Client: My target is a DUF5130 family protein from Actinomycetes, or possibly one domain of it: MRSAPRHRRLQEAELMAPGSDFSRAQRLELQRSIDLGRQICGLGFGVFIGELPAGRESAEAAHARLADPAGAVLIAADPSARTIEIVTGTHAMRVLDDRSCELAVLAMKSSFEAGDLVGGVRDAVNLLAQRARAPRVMHQDEPA

My starting design is a nanobody: EVQLVESGGGLVQAGGSLRLSCVASGINVSTRVMAWYRQPPGNERDWVATILLSITLYADSVKGRFTVSRDNAKNTLYLQMNSLEPEDTATYYCWDARNGIWGQGTLVTVSS

Predicted structure:
Amino acid sequence: MRSAPRHRRLQEAELMAPGSDFSRAQRLELQRSIDLGRQICGLGFGVFIGELPAGRESAEAAHARLADPAGAVLIAADPSARTIEIVTGTHAMRVLDDRSCELAVLAMKSSFEAGDLVGGVRDAVNLLAQRARAPRVMHQDEPA
Amino acid sequence: EVQLVESGGGLVQAGGSLRLSCVASGINVSTRVMAWYRQPPGNERDWVATILLSITLYADSVKGRFTVSRDNAKNTLYLQMNSLEPEDTATYYCWDARNGIWGQGTLVTVSS
């Protein structure tokens, strides 16, 4: 039984919001959205809110630090740059297409413009999780 | 309690038009991401259209034929469907992203 948890290894957090002034209640709501998304569809969800100095490349680096990147979706937002990136791992992209990610970005932009970052993340997670739970069959096979 | 109630479905001949309604309660459609999905017989649920404020997006299969809109005073979402084809036959569902809530659906059947 030598495997008492040796330490809580400093894990890549599912919710990363450095420099943000979210209240404890807001952080709990964000974590609840992450947990629910996994329950709905089995994919991991990560949320990063903070500076993305290299844009998508920064978001990809944050995605790579998630516990199971292949089965994970990172939702990353840089409020200062007004940018949103959604990064899907290799398994996740089989059930989430570009259109699903576009819808999620649209939902987040609208809520963020209204000052509701938590609601925007909740919208995005629900949109993506519902699509992943019952995915459209990838066509597409050219029938002839 | 959030509820979405779709109506307006029915039988229509190819080339015809229908307008679907989704009356919402417990939420305010004017500020929400709302969408229409459809489930053809024997198939999975398929995205049709999304509306958020003045922004609309459509699936390629319906672009130019379907228009999503809303009447904020009636707290109602609409889907205007023109130039209907047999492939549009499905149960159509209204959806609220914030709460993950679906309506009960309204059946549209397009015959030749």

How does it sit?

Consultant: All structures and binding outcomes here are computed predictions, not measurements. Numbering is sequential along each chain, with no antibody scheme.

The nanobody lies against the target's helices. Its Trp47, Thr50 and Leu57 rest on target Leu103, while its Val33, Leu52 and Ile55 together cover target Leu106, Ala107 and Ser110. In the binder's CDR3 loop, Trp95 lies over target Asn126, Leu127 and Gln130, and Arg98 forms salt bridges with target Asp116 and Asp123.

Client: Does a first step of Thr50→Glu, Leu53→Asp and Arg98→Lys in the binder weaken or strengthen the association?

Consultant: It is predicted to weaken it greatly, leaving no reliable pose. Thr50 sat on target Leu103, Leu53 grazed target Ser110, and Arg98 supplemented its salt bridges with hydrogen bonds to target Ser111 and the Gly119 backbone. Lysine may not reproduce that network, and acids may suit the nonpolar patch poorly, but the effects cannot be separated.

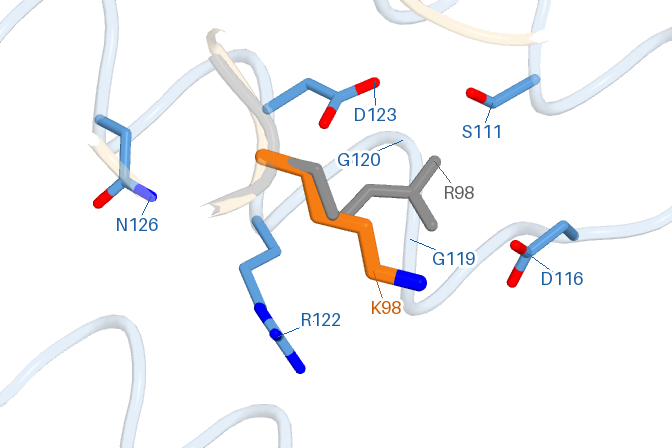
Arg98→Lys laid onto the earlier pose near target Ser111, Asp116 and Asp123, with the old side chain gray, the new one orange and target residues blue. These views use one predicted model apiece and draw its polar contacts as dashes; only those that persist from model to model count as bonds in the text.

Client: After Leu52→Trp, does binding go down?

Consultant: Yes, predicted binding falls sharply. Leucine fitted against target Leu106, Ala107 and Ser110, whereas the variant has no convincing placement. The indole ring is probably too large for that space.

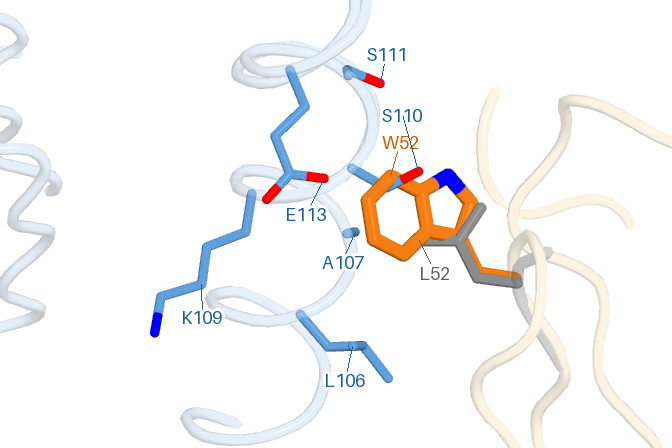
Leu52→Trp laid onto the earlier pose, beside target Leu106, Ala107 and Ser110.

Client: If the design acquires Val33→Leu, Ala59→Gln and Trp95→Met, which way would binding move?

Consultant: Far downward, the prediction says, with no settled pose. Val33 touched target Ala107, Ala59 had no steady partner, and Trp95 covered target Asn126, Leu127 and Gln130. Trading a broad ring for a flexible chain is a plausible cause, though this step does not isolate it.

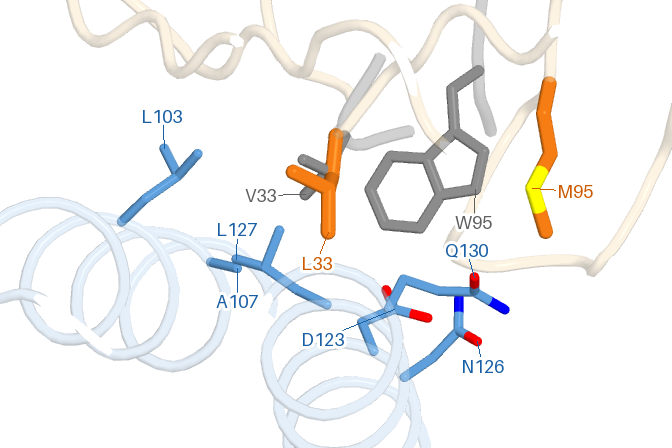
Val33→Leu and Trp95→Met, with target Ala107, Asn126, Leu127 and Gln130.

Client: What do Tyr58→Gly, Ala97→Pro and Asn99→Ile do to complex formation?

Consultant: It is predicted to be strongly disfavored, and the placement becomes uncertain. Ala97 hydrogen-bonded through its backbone to target Asn126, Asn99 skimmed target Arg122 and Asn126, and Tyr58 made no lasting contact. Proline restricts the backbone and lacks an amide hydrogen, so it could disturb CDR3, although the other replacements may contribute.

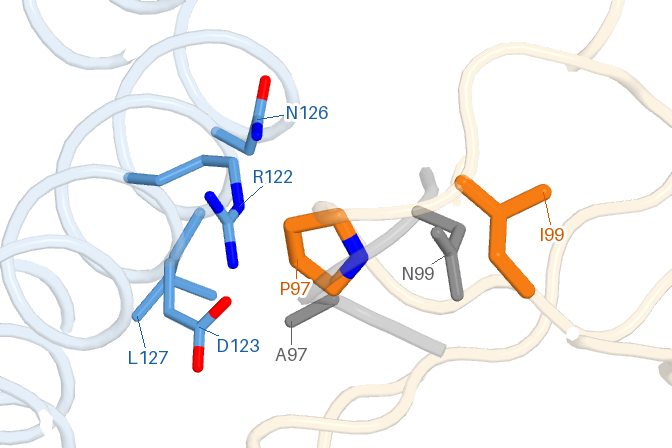
Ala97→Pro and Asn99→Ile, with target Arg122, Asp123 and Asn126.

Client: What is the expected outcome of Leu57→Lys?

Consultant: Much diminished binding is expected. Leucine leaned on target Leu103, and with lysine no dependable pose emerges. Target Arg99 is nearby, so repulsion between positive charges may be responsible.

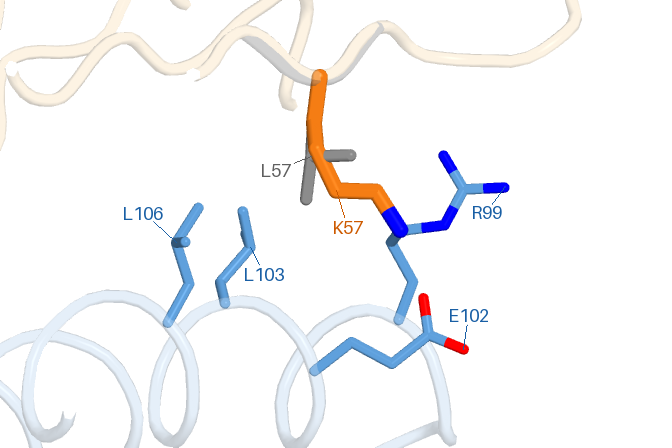
Leu57→Lys laid onto the earlier pose, near target Arg99, Glu102 and Leu103.

Client: Does Gly100→Asn weaken or strengthen the association?

Consultant: It strengthens the predicted association greatly, and this becomes the best design so far. Glycine only brushed target Asn126, while asparagine hydrogen-bonds to target Gln130. Its short amide can both donate and accept hydrogen bonds, which seems to suit this polar stretch of helix.

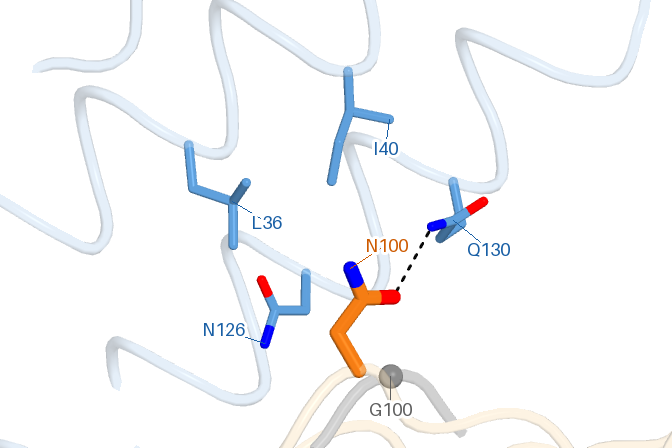
Gly100→Asn, with target Leu36, Ile40, Asn126 and Gln130.

Client: With Asn100 carried forward, does binding drop after Arg98→Thr?

Consultant: Yes, modelled binding drops steeply, and no clear pose remains. Arginine reached target Ser111, Asp116 and Asp123. Threonine is short and neutral, so it cannot make the salt bridges and presumably leaves that acidic site unfilled.

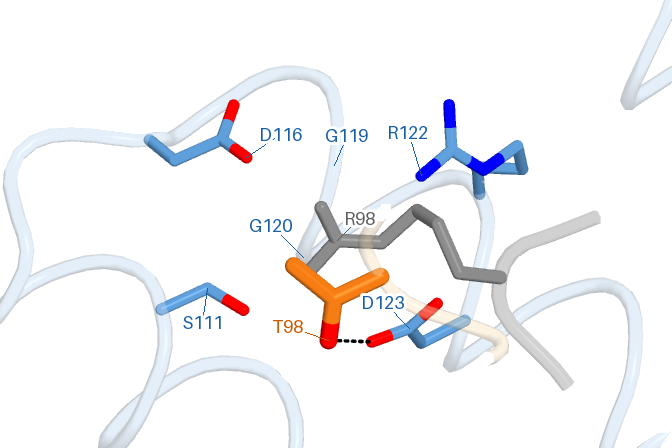
Arg98→Thr, with target Ser111, Asp116 and Asp123.

Client: Suppose the best design so far acquires Ala97→Leu. Where would binding move?

Consultant: A long way down, by the prediction, with no trustworthy placement. Alanine's contact was its backbone hydrogen bond to target Asn126. With the main chain that close to the helix, a larger side chain probably pushes the loop away.

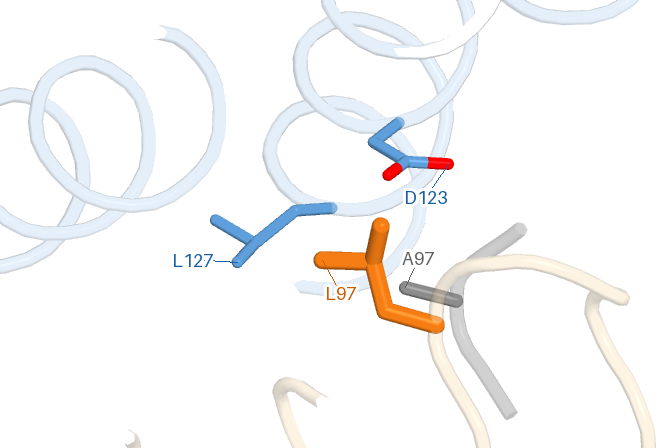
Ala97→Leu, with target Asp123 and Leu127.

Client: How does Arg98→Trp affect complex formation?

Consultant: It is predicted to be heavily disfavored, without a defined pose. Tryptophan is large but has no charge to pair with target Asp116 and Asp123. Taken with the threonine result, this suggests the site needs arginine's charge and hydrogen bonding, which bulk cannot replace.

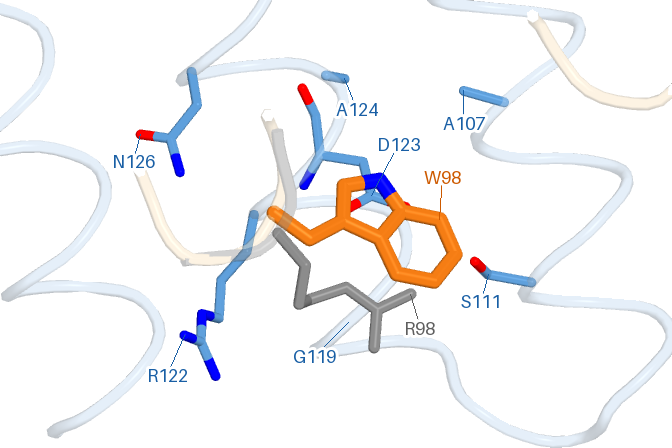
Arg98→Trp laid onto the earlier pose, near target Ser111, Arg122 and Asp123.

Client: What should I expect from Ala59→Leu?

Consultant: Predicted binding is about unchanged, so alanine stays. In the best design so far it just grazes target Arg99, and leucine finds no steady partner. The position seems too peripheral for extra nonpolar surface to help.

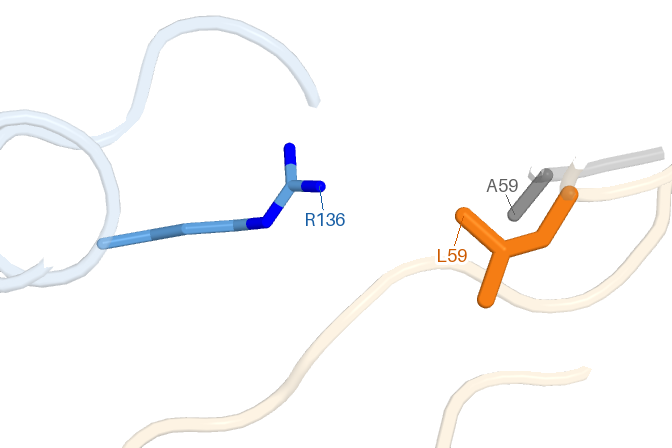
Ala59→Leu, with target Arg136.

Client: Do Tyr58→His, Trp95→Arg and Asn100→Gly weaken or strengthen the association?

Consultant: They weaken it severely in the prediction, leaving the pose unresolved. Tyr58 had a backbone hydrogen bond to target Arg99, while Trp95 and Asn100 both engaged target Gln130. Glycine gives up the amide, and arginine would bring charge against target Leu127. Either could hurt, and histidine may too.

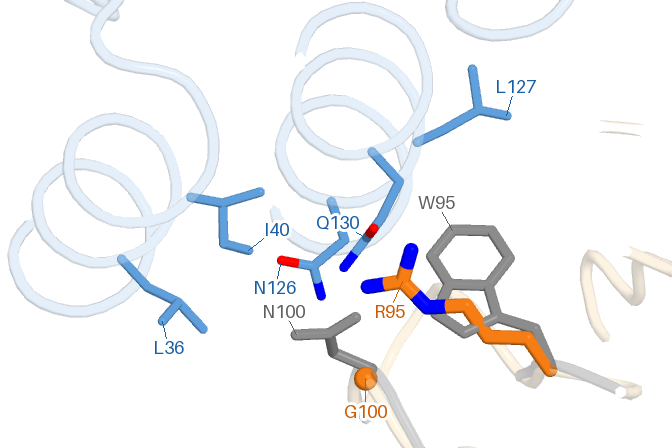
Trp95→Arg and Asn100→Gly laid onto the earlier pose, near target Asn126, Leu127 and Gln130.

Client: Does binding fall after Ile55→Phe, Trp95→Ser and Ala97→Val?

Consultant: Yes, computed binding falls a long way, with no credible pose. Ile55 lay against target Leu106, and Trp95 and Ala97 both met target Asn126. Serine removes a large packing surface, while phenylalanine and valine add bulk that may not fit. The share of each is unknown.

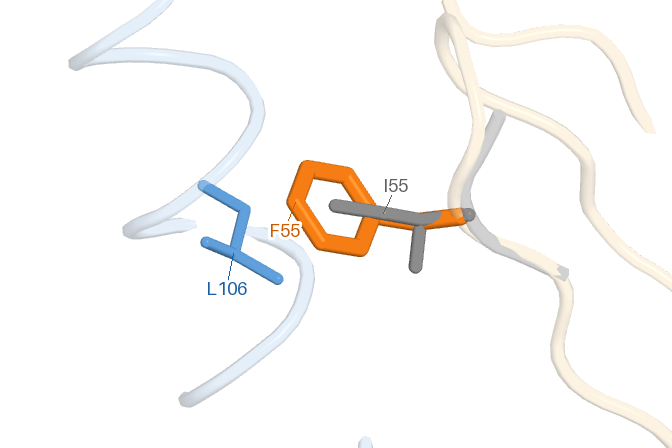
Ile55→Phe laid onto the earlier pose, beside target Leu106.

Client: If the next step brings Tyr58→His, Ala97→Leu and Asn100→His, which way would binding go?

Consultant: Sharply downward is the prediction, and the binder has no firm placement. The original residues hydrogen-bonded to target Arg99, Asn126 and Gln130, respectively. Ala97→Leu was very damaging alone and could account for this, so we learn little about either histidine.

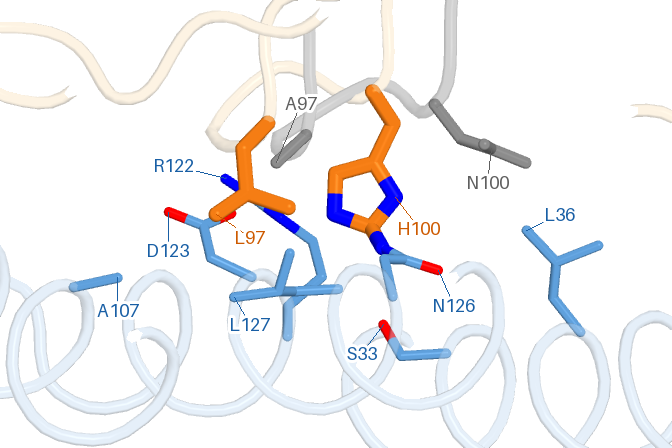
Ala97→Leu and Asn100→His, with target Leu36, Asp123, Asn126 and Leu127.

Client: Predict the effect of Val29→Phe, Leu53→Gly and Asn100→Gly on complex formation.

Consultant: It is predicted to be disfavored, though the binder keeps a pose. Binder position 29 has no steady contact either way, and position 53 loses its light touch on target Ser110. Position 100 trades its hydrogen bond to target Gln130 for a glancing contact with Asn126. That is the likeliest cause, since it reverses the earlier gain.

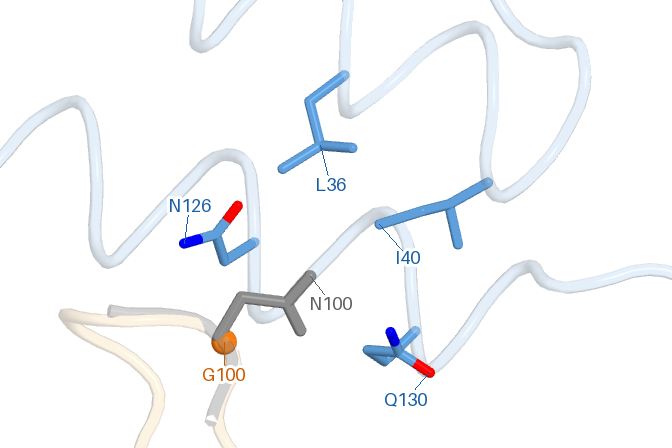
Asn100→Gly, with target Leu36, Asn126 and Gln130.

Client: What is the expected outcome of Trp95→Ser alone?

Consultant: Far weaker binding is expected, with no reliable pose. Serine is too small to cover target Asn126, Leu127 and Gln130 as the indole did. This step isolates the position and suggests that its broad packing surface matters.

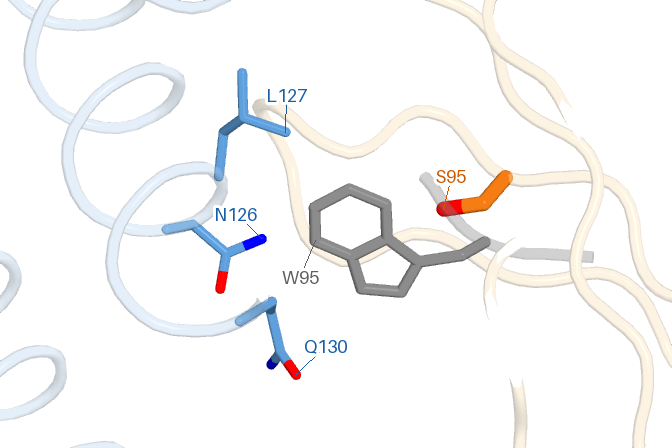
Trp95→Ser, with target Asn126, Leu127 and Gln130.

Client: Does Leu57→Asp weaken or strengthen the association?

Consultant: It strengthens the modelled association, and Asp57 joins Asn100 in the best design so far. Aspartate keeps leucine's contact with target Leu103 and also settles against target Arg99, forming a salt bridge. Since lysine fared so poorly here, charge complementarity is the natural inference.

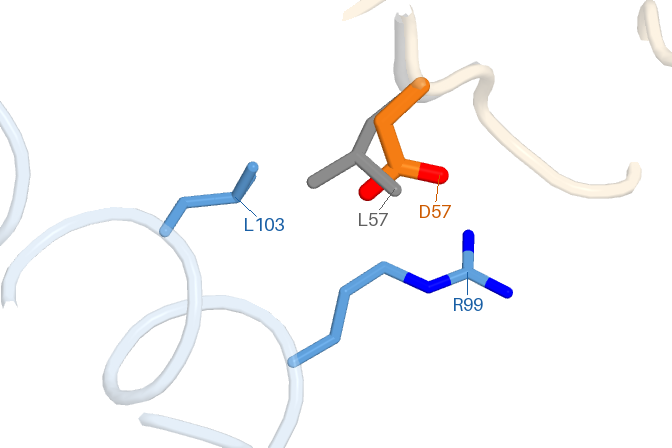
Leu57→Asp, with target Arg99 and Leu103.

Client: After Ile55→Val, does binding go down?

Consultant: No, predicted binding stays about level, and isoleucine is kept. By now it only skims target Leu106, and valine similarly brushes target Arg99 and Leu103. Such loose contact may explain why losing a methyl group matters little.

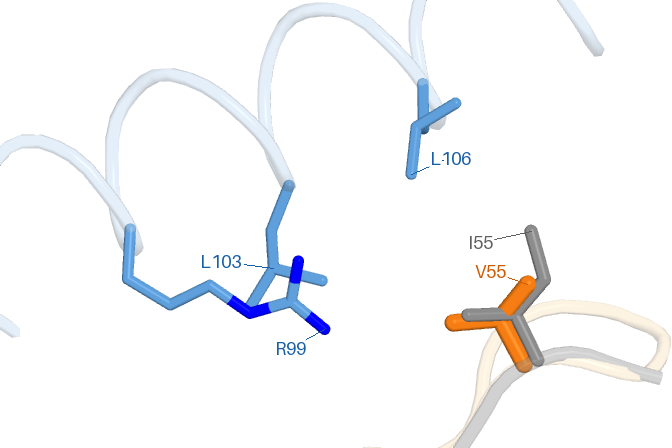
Ile55→Val, with target Arg99, Leu103 and Leu106.

Client: If the best design so far acquires Ser30→Gly, Arg32→Ala and Leu52→Val, where would binding move?

Consultant: Upward, according to the prediction, and all three are kept. Binder positions 30 and 32 have no steady contact before or after. Leu52 touched target Leu106 and Ala107, and valine adds target Leu103. Elsewhere, binder Val33, Glu44 and Leu53 gain packing against target Asp123, Pro135 and Leu106, respectively.

A smaller residue at 52 may let the binder sit closer, which fits the poor result with tryptophan. The other two replacements could act indirectly, however, so none earns the credit alone.

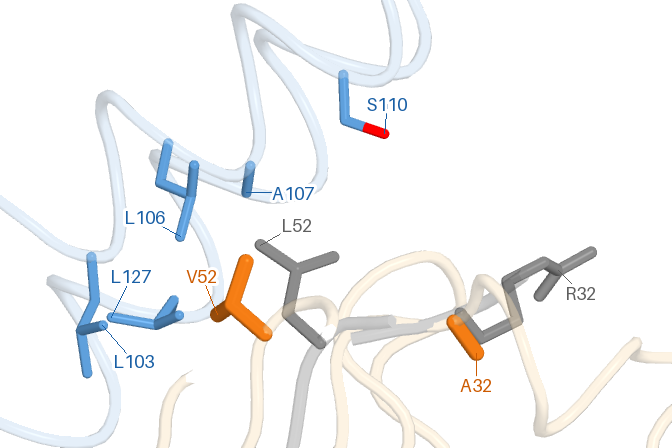
Leu52→Val and Arg32→Ala, with target Leu103, Leu106, Ala107 and Leu127.

Client: Which design is best overall?

Consultant: The one carrying Ser30→Gly, Arg32→Ala, Leu52→Val, Leu57→Asp and Gly100→Asn: EVQLVESGGGLVQAGGSLRLSCVASGINVGTAVMAWYRQPPGNERDWVATIVLSITDYADSVKGRFTVSRDNAKNTLYLQMNSLEPEDTATYYCWDARNNIWGQGTLVTVSS

It is predicted to bind far better than the start, with a confidently modelled interface. Its Asp57 still lies against target Arg99 and Leu103, but the salt bridge is now with target Arg131. Its Asn100 keeps the bond to target Gln130 and also touches target Leu36. One possible liability is binder Arg45, close to the like charge of target Arg133.

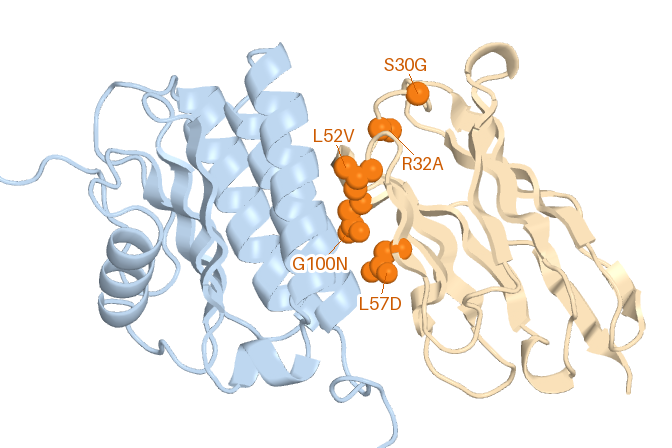
The whole final complex, with the target pale blue, the binder pale orange and side chains that differ from the start as orange spheres.

Client: So what does this target want from a binder?

Consultant: In CDR3, the predictions favor arginine at 98 for target Asp116 and Asp123, tryptophan at 95 across target Asn126, Leu127 and Gln130, a small alanine at 97, and asparagine at 100 to hydrogen-bond with target Gln130. In CDR2, they favor a modest aliphatic residue at 52 against target Leu103, Leu106 and Ala107, and aspartate at 57 near the target's arginines. Binder positions 55 and 59 each tolerate the aliphatic swap tried there.

They argue against great bulk at binder position 52, a larger residue at 97, positive charge at 57, and giving up the ring at 95, the arginine at 98 or the amide at 100.